The starting design was a nanobody (VHH) that rested its three CDR loops and part of its framework against a beta-hydroxyacyl-ACP dehydratase from Gammaproteobacteria. Every structure and every effect on binding described here came from computation, not experiment.

Target: MTVWCKTAEPFANDHPCLAGHFPGNPIVPGTLILDRVIELLEHHLTEFSINEIITAKFMQPLLPEQGFKLRAEVKPGQISFECVVDDQTITAGKLAYIESGSNL

Starting nanobody: EVQLVESGGGVVQPGRSLRLSCAASGFTFRIYVMHWVRQAPGKGLEWIGNIVTSDFIEYNPSLKSLVTISRDDSTNTLYLQMNSLRAEDTAIYYCARSSLRASVTLEDLVESASWGKGTLVTVSS

Backbone model:
């Protein structure tokens, strides 16, 4: 079943990670983009726990104050996702998850 | 226990290339973010870059043209390739392990990551 999350709120210019990444050229760290993706997916899909990055590709940088659209497709045991800015994919990948309260 | 052991440092002439290795053990290597960080004599820590997957690598822009980070998940080894070395590249080079959710700043890395003991690279004629 396909699940669309939503437009992610931009990272503010004063976000603590930007001062050291990089002075005079602030770019949102790629790992922070992935963390936001996982946060949004777990918030939407409350019976999930994301436990592995199966694949991930960093295609374009995300600038401060840019939001992105998160598109996701949930399949058994995995989630495919892409982050889109202005109709261009900036990051994409697949995540593994486990469901809370599955069998026993 | 988590162990990170850097190797490949030494004395090298300017303009040469050098490949550093970081052997990892005591954890599931492939699910962690790996970093390279260096510290020149009398200076603070300088983040070189990190790697999540072979297609998800991020570099300090000031060093991007000089370095390549790679990992081999089958041998639990992290690599740093450095080219066209200069005297200013003299430093102790550290590898570090972090989880995705804990490694957003250099300060977070210092406080929460597992670190190797470093390998010294000296660029001298």
């Amino acid at each position: 079943m396909t699940v669309w999350c939503k437009t992610a709120e931009p990272f503010a210019n004063d976000h603590p990670c930007l001062a050291g990444h990089f002075p005079g050229n602030p770019i949102v760290p790629g790992t922070l983009i992935l963390d936001r993706v996982i946060e949004l997916l777990e918030h939407h899909l409350t019976e999930f726990s994301i436990n592995e990055i199966i694949t991930a590709k960093f295609m374009q940088p995300l600038l401060p104050e840019q939001g992105f659209k998160l598109r996701a497709e949930v399949k058994p045991g995995q989630i495919s996702f892409e982050c889109v800015v202005d109709d261009q994919t900036i990051t994409a990948g697949k995540l593994a998850y486990i469901e809370s309260g599955s069998n026993l | 226990e988590v162990q990170l052991v850097e190797s490949g440092g030494g004395v090298v002439q300017p303009g040469r290339s050098l490949r550093l290795s970081c052997a990892a053990s005591g954890f599931t290597f492939r699910i962690y973010v790996m970093h390279w960080v260096r510290q020149a004599p009398g200076k603070g820590l300088e983040w070189i870059g990190n790697i999540v997957t072979s297609d998800f690598i991020e570099y300090n822009p000031s060093l991007k043209s000089l370095v390549t980070i790679s990992r081999d998940d089958s041998t639990n080894t992290l690599y740093l390739q450095m080219n066209s070395l200069r005297a200013e590249d003299t430093a102790i080079y550290y590898c570090a392990r972090s989880s995705l959710r804990a490694s957003v700043t250099l300060e977070d890395l210092v406080e929460s990551a597992s670190w190797g003991k470093g390998t010294l690279v000296t660029v001298s004629s």

Numbering runs sequentially along each chain, without an antibody scheme. In CDR2, T53 and D55 hydrogen-bonded to the backbone of a target strand, F56 lay between that strand and a helix, and E58 reached target H21. CDR3 set L100 and R101 against the helix, CDR1 touched target T31 and E52, and the framework covered target F22.

Trial 1 combined I31L, at a CDR1 residue resting on target E52, with A102G, at a CDR3 residue without a stable contact. The pair ranked better and became the current lead. L31 still met E52 and G102 only grazed target D35, so the contacts left the gain largely unexplained.

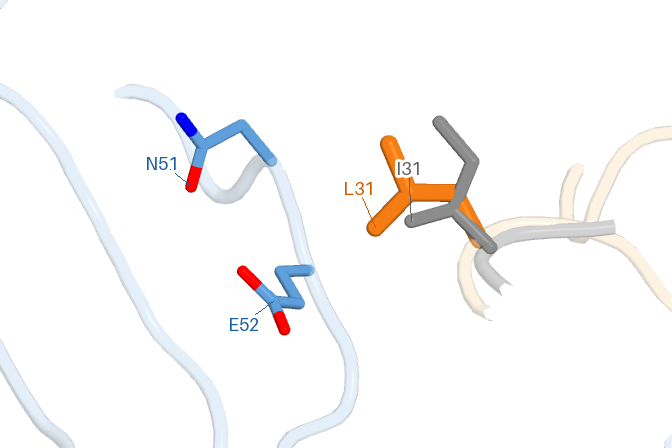
I31L is shown by target N51 and E52, with the old side chain gray, the new one orange and target residues blue. In every panel, a dashed line is a polar contact in that particular model; the description keeps to bonds found in a majority of the models.

Trial 2 made F29K, G102P and V104G. F29 had no lasting contact, G102 grazed target D35, and V104 lay on target L32. The calculation favored the variant, and all three substitutions were carried forward. None of the new residues held a contact, but binder L31 gained target N51 and I53. Despite some losses along the target's loops, the nanobody may have settled better against the strand.

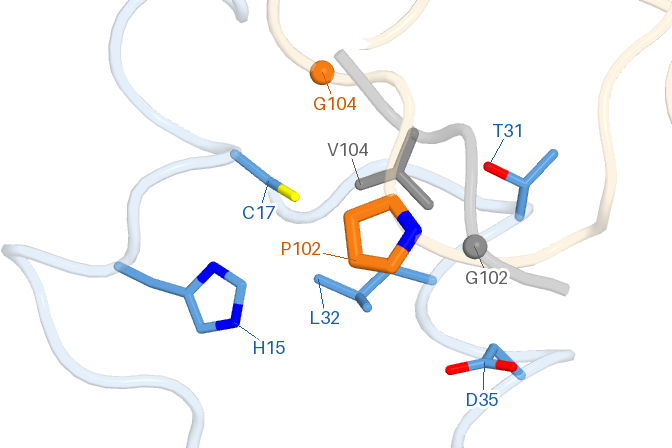
V104G and G102P appear near target C17, L32 and D35.

Trial 3 introduced L100P, G104L and T105G. L100 had leaned on target L34 and D35, G104 was free, and T105 brushed target P16. This design came out behind in the prediction. L104 reached P16, but P100 only skimmed the target helix, suggesting that proline could not replace leucine's hydrophobic reach.

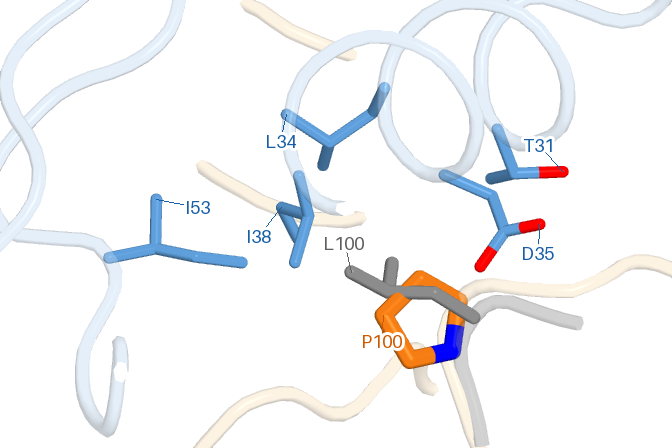
L100P is drawn with target T31, L34 and D35.

In trial 4, the substitutions were D55F, R101K and G104L. D55 lay along target K57 and bonded to the backbone of F58, R101 met target D35, and G104 had no partner. The variant ranked worse. F55 and K101 preserved those contacts, and L104 added target C17 and P29. Removing a negative charge beside K57 may have cost more than the added packing returned.

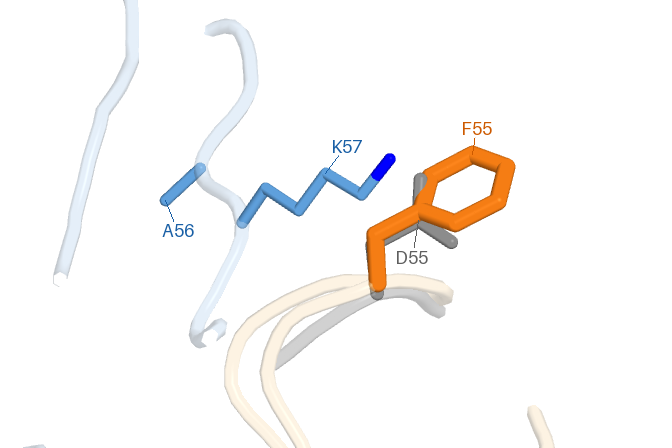
D55F is shown beside target A56 and K57.

Trial 5 paired T53V with F56Y. T53 touched target T55 and hydrogen-bonded to the backbone of A56, while F56 sat among target G30, L34, A56, K57, F58 and T91. The calculation strongly disfavored the pair. Valine lacked the hydroxyl for that bond, Y56 bonded to G30 but kept only G30 and F58 as neighbors, and binder D55 lost its backbone bond. Even these conservative changes apparently loosened CDR2 from the strand.

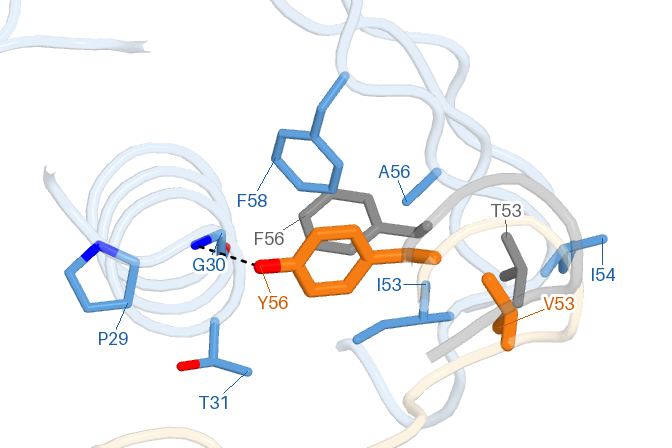
F56Y and T53V appear with target G30, A56 and F58.

Trial 6 tried L31Y and F56M. L31 had contacted target I38, N51, E52 and I53, and F56 had filled the site between helix and strand. The result ranked far worse. The nanobody could not be placed reliably, leaving no contacts from which to assign blame.

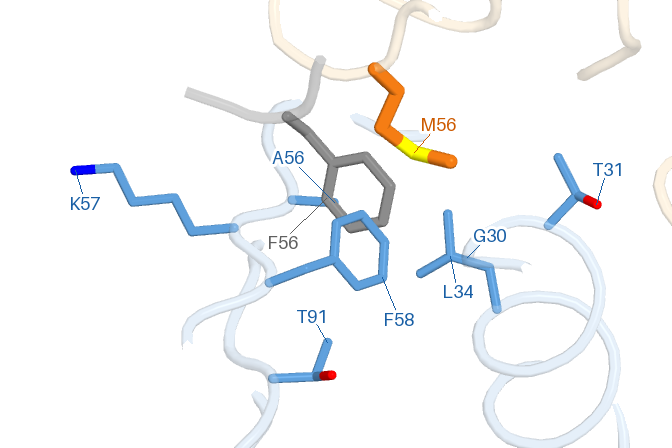
F56M is drawn among target G30, L34, F58 and T91.

Trial 7 made T53L, at the residue bonded to target A56, and R101N, at the one resting on target D35. The prediction put it behind the current lead. The pose shifted, and although N101 hydrogen-bonded to D35, L53 offered only packing against target I53 and T55. The new bond probably did not compensate for the disturbed strand contacts.

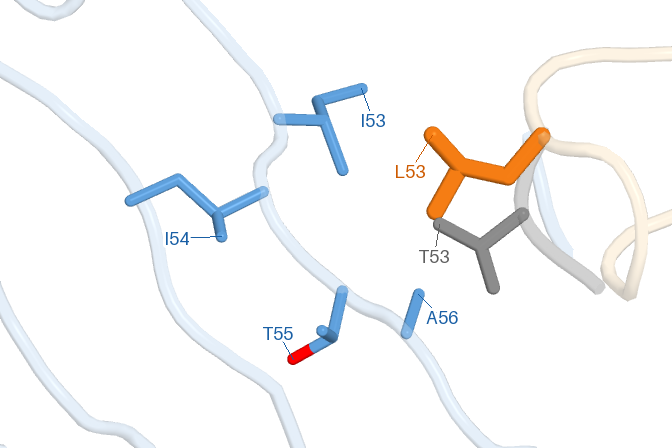
T53L is shown along target I53 to A56.

Trial 8 changed the same threonine with T53A and the contact-free G104 with G104V. It was disfavored by the calculation. V104 found target P16 and C17, but A53 could not bond to target A56, and binder D55 lost its bond to target F58. The threonine may thus have helped align its neighbor.

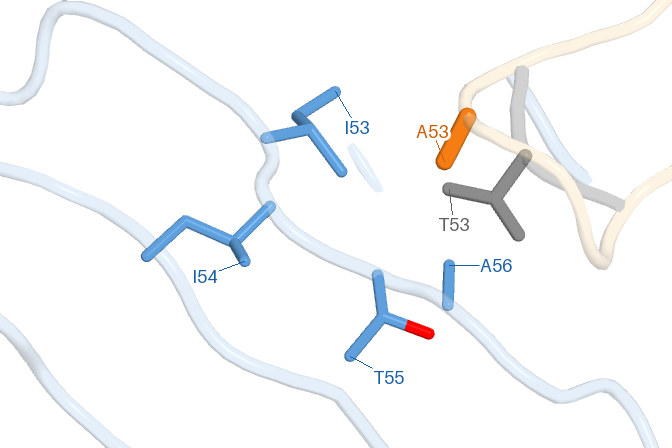
T53A appears beside target T55 and A56.

Trial 9 combined L31N, T53W and F56L, replacing residues that met the target around I53, A56 and F58, respectively. It came out far behind in the prediction, and no dependable binding mode emerged. Altering three strand-facing side chains together plausibly removed too much of the fit.

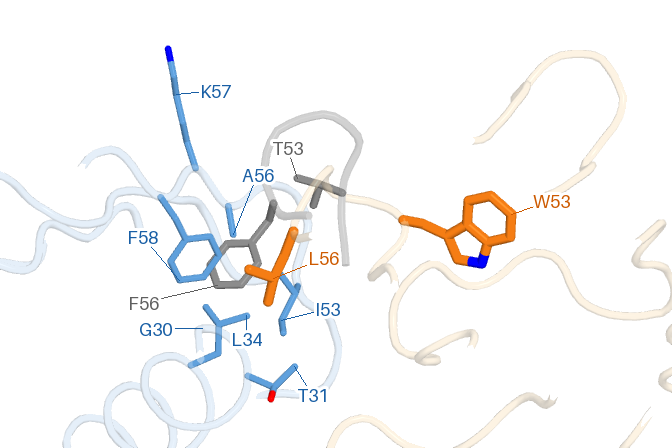
F56L and T53W are drawn with target L34, A56 and F58.

Trial 10 brought in N50L, S103Y and G104S. N50 and S103 had lightly touched target T31, while G104 held no contact. The design ranked worse. Of the new residues only S104 engaged the target, at P16, and binder T53 lost its bond to target A56, suggesting an indirect disturbance of CDR2.

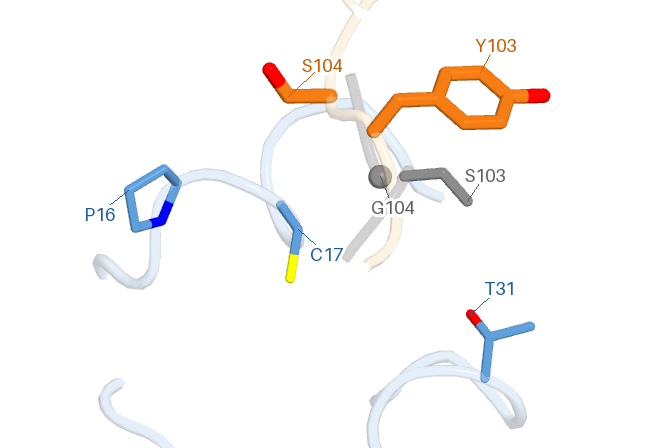
G104S and S103Y are shown near target P16, C17 and T31.

In trial 11, T53M replaced the hydrogen-bond partner of target A56, and I57W replaced a residue that grazed target F58. The variant was heavily disfavored, and its modelled placement was uncertain. Loss of the hydroxyl fitted the earlier pattern, though tryptophan's bulk could also have mattered.

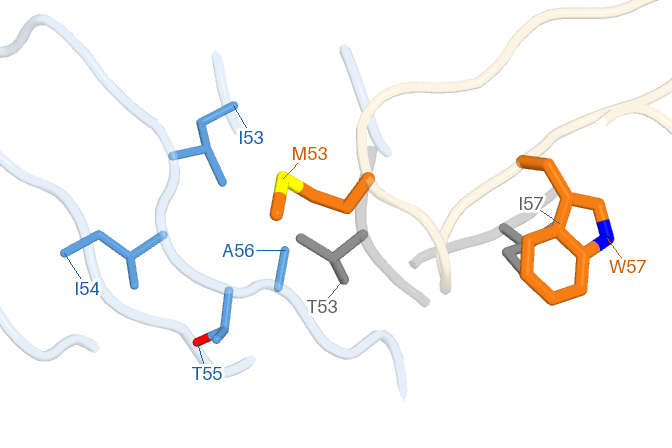
T53M and I57W appear with target I53 to A56.

Trial 12 joined D55F and F56T, at neighbors that both contacted target K57 and F58. It ranked far worse and gave no trustworthy pose. Since F55 had kept its contacts in trial 4, losing the aromatic ring at binder position 56 was the likelier cause.

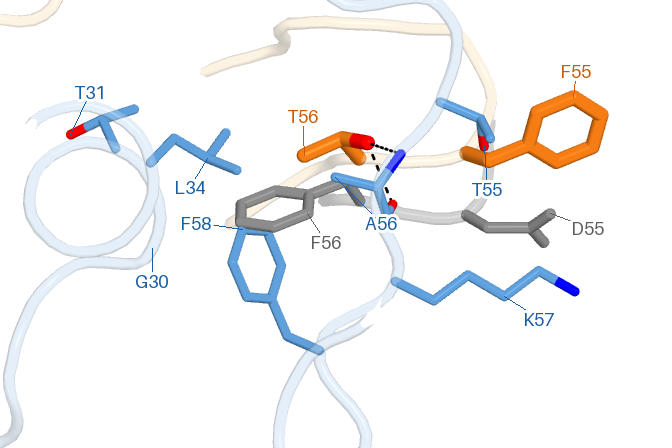
F56T and D55F are drawn by target L34, K57 and F58.

Trial 13 made P102G and L106I, at two CDR3 positions without stable target contacts. The pair came out far ahead in the prediction and became the current lead. Neither new residue engaged the target, but binder W47 gained target H21 and binder F56 gained target T31. A subtle change in loop shape was one possible reason. Glycine could not take the credit alone, particularly as the reverse substitution had been part of a gain in trial 2.

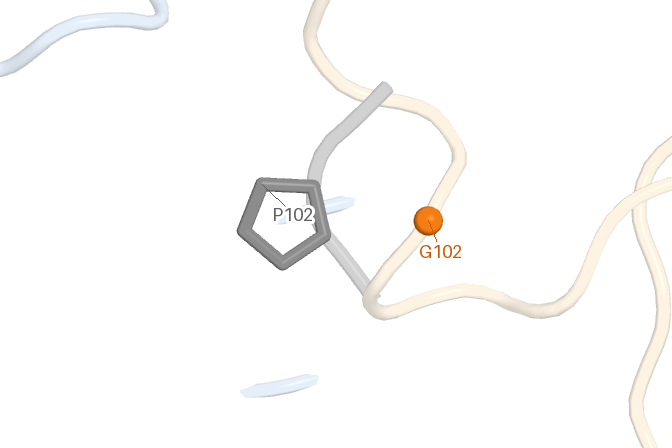
P102G is shown with the old binder laid onto the new pose and no target residue close enough to draw.

Trial 14 introduced T53S, Y59W and G104E. T53 both packed against and bonded to the target strand, Y59 brushed target F22, and G104 now skimmed target C17, P29 and L32. The calculation strongly disfavored the set. S53 kept the bond without the packing, W59 stayed peripheral, and E104 pressed on C17 and L32. Either the missing methyl group or a charge against nonpolar residues could have been costly.

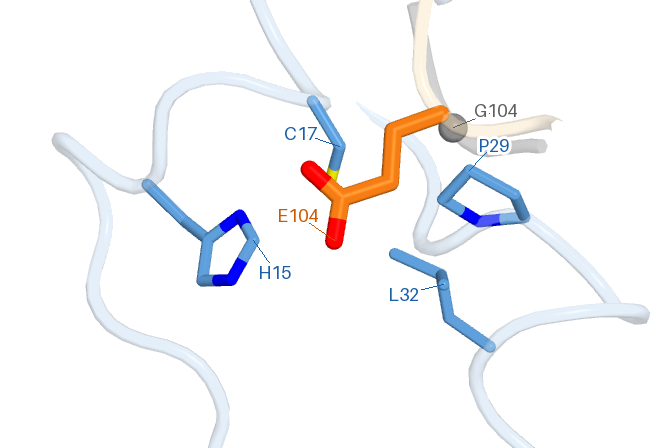
G104E appears among target C17, P29 and L32.

Trial 15 tested F56N, E58R and G104N. F56 bridged the target's helix and strand, E58 hydrogen-bonded to target H21 and G30, and G104 lay lightly by target L32. The variant ranked far worse. N104 bonded to target T31, but N56 retained only target F58, and R58 made neither of glutamate's bonds. Lost hydrophobic packing and the charge reversal probably both contributed.

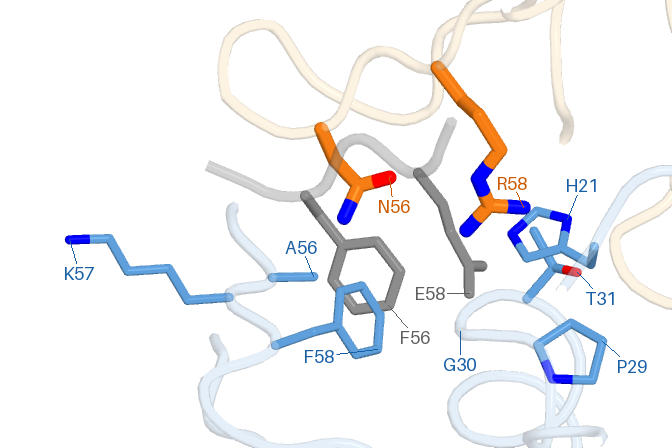
F56N and E58R are drawn with target H21, G30 and F58.

Trial 16 paired T105G, at a residue resting on target C17, with S112R, at one lacking a target partner. It fell behind in the prediction. Neither new residue made a lasting contact, so losing the C17 packing was the simplest explanation.

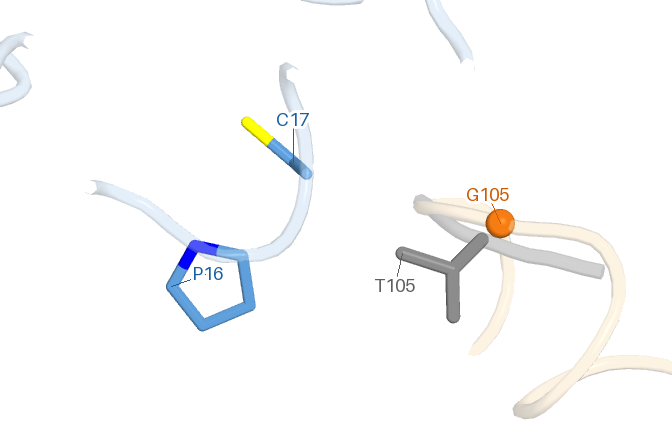
T105G is shown beside target P16 and C17.

Trial 17 made Y59F and G104I, where the old residues had only glancing contacts, with target F22 and around target C17, respectively. The calculation disfavored it. I104 settled on target C17 and L32, but the W47 and F56 contacts that the binder had gained in trial 13 disappeared. Extra bulk here may have nudged the nanobody out of position.

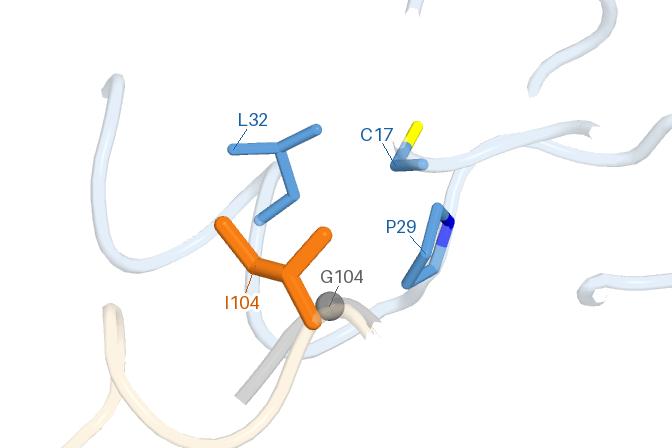
G104I appears with target C17, P29 and L32.

Trial 18 combined V52T, I57V and L100M. V52 lay against target L34 and I53, I57 grazed target F58, and L100 covered target T31, L34 and D35. The design came out far behind, with no reliable pose predicted. A hydroxyl on the hydrophobic patch around L34 was a possible cause, though no substitution was isolated.

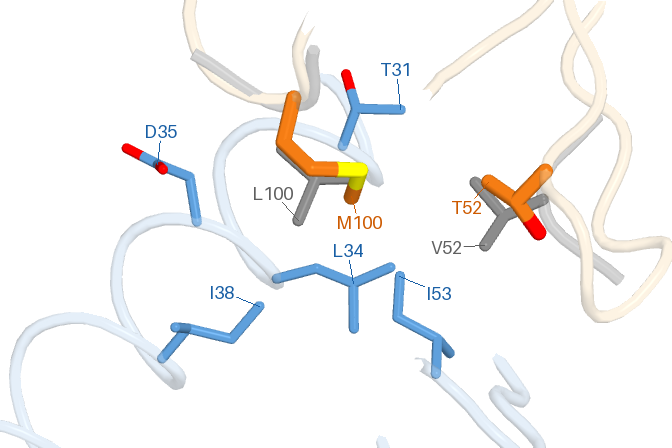
L100M and V52T are drawn near target L34, D35 and I53.

Trial 19 made T105N, D108L and S112F. Of the old residues, only T105 steadily touched the target, at C17. The variant ranked far worse. Its placement was too uncertain to explain the loss, although a change in CDR3 conformation was conceivable.

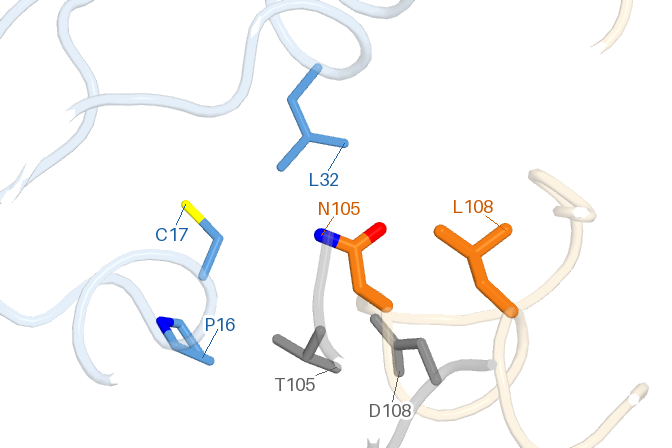
T105N and D108L are shown by target P16, C17 and L32, with the variant laid onto the earlier design's pose.

The best design overall came from trial 13 and ranked far better than the start, with a confidently predicted interface. It carried F29K, I31L, A102G, V104G and L106I.

Final nanobody: EVQLVESGGGVVQPGRSLRLSCAASGFTKRLYVMHWVRQAPGKGLEWIGNIVTSDFIEYNPSLKSLVTISRDDSTNTLYLQMNSLRAEDTAIYYCARSSLRGSGTIEDLVESASWGKGTLVTVSS

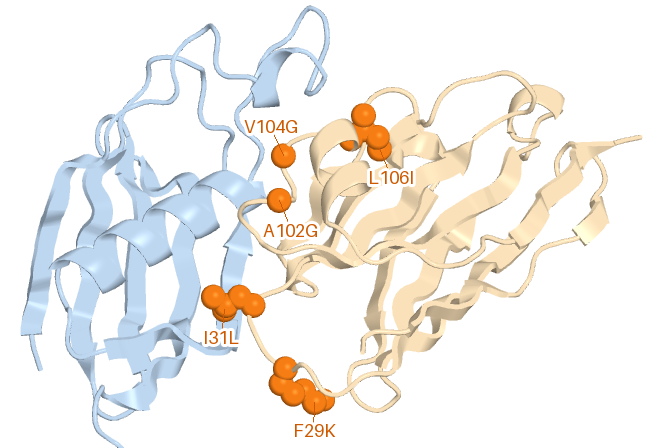
The final complex shows the target in pale blue, the binder in pale orange and side chains that differ from the start as orange spheres.

The predictions favored a binder anchored by CDR2 between the target's strand and helix. That meant threonine at 53 for both packing and a hydrogen bond to target A56, aspartate at 55 beside target K57, phenylalanine at 56 against target L34 and F58, and glutamate at 58 to bond with target H21 and G30. Around this core, the best design used aliphatic L31, V52 and L100 on the target's L34, I38 and I53 patch, R101 in a salt bridge with target D35, T105 on target C17, and W47 on target H21 and F22.

The calculation disfavored every variant that replaced binder T53 or F56, or that restored a side chain at G104, although each also carried other substitutions. Added contacts around target P16 and C17 never rescued a design. The predicted gains came from changes in CDR1 and CDR3, mostly at positions with little direct contact, that left the CDR2 sequence intact.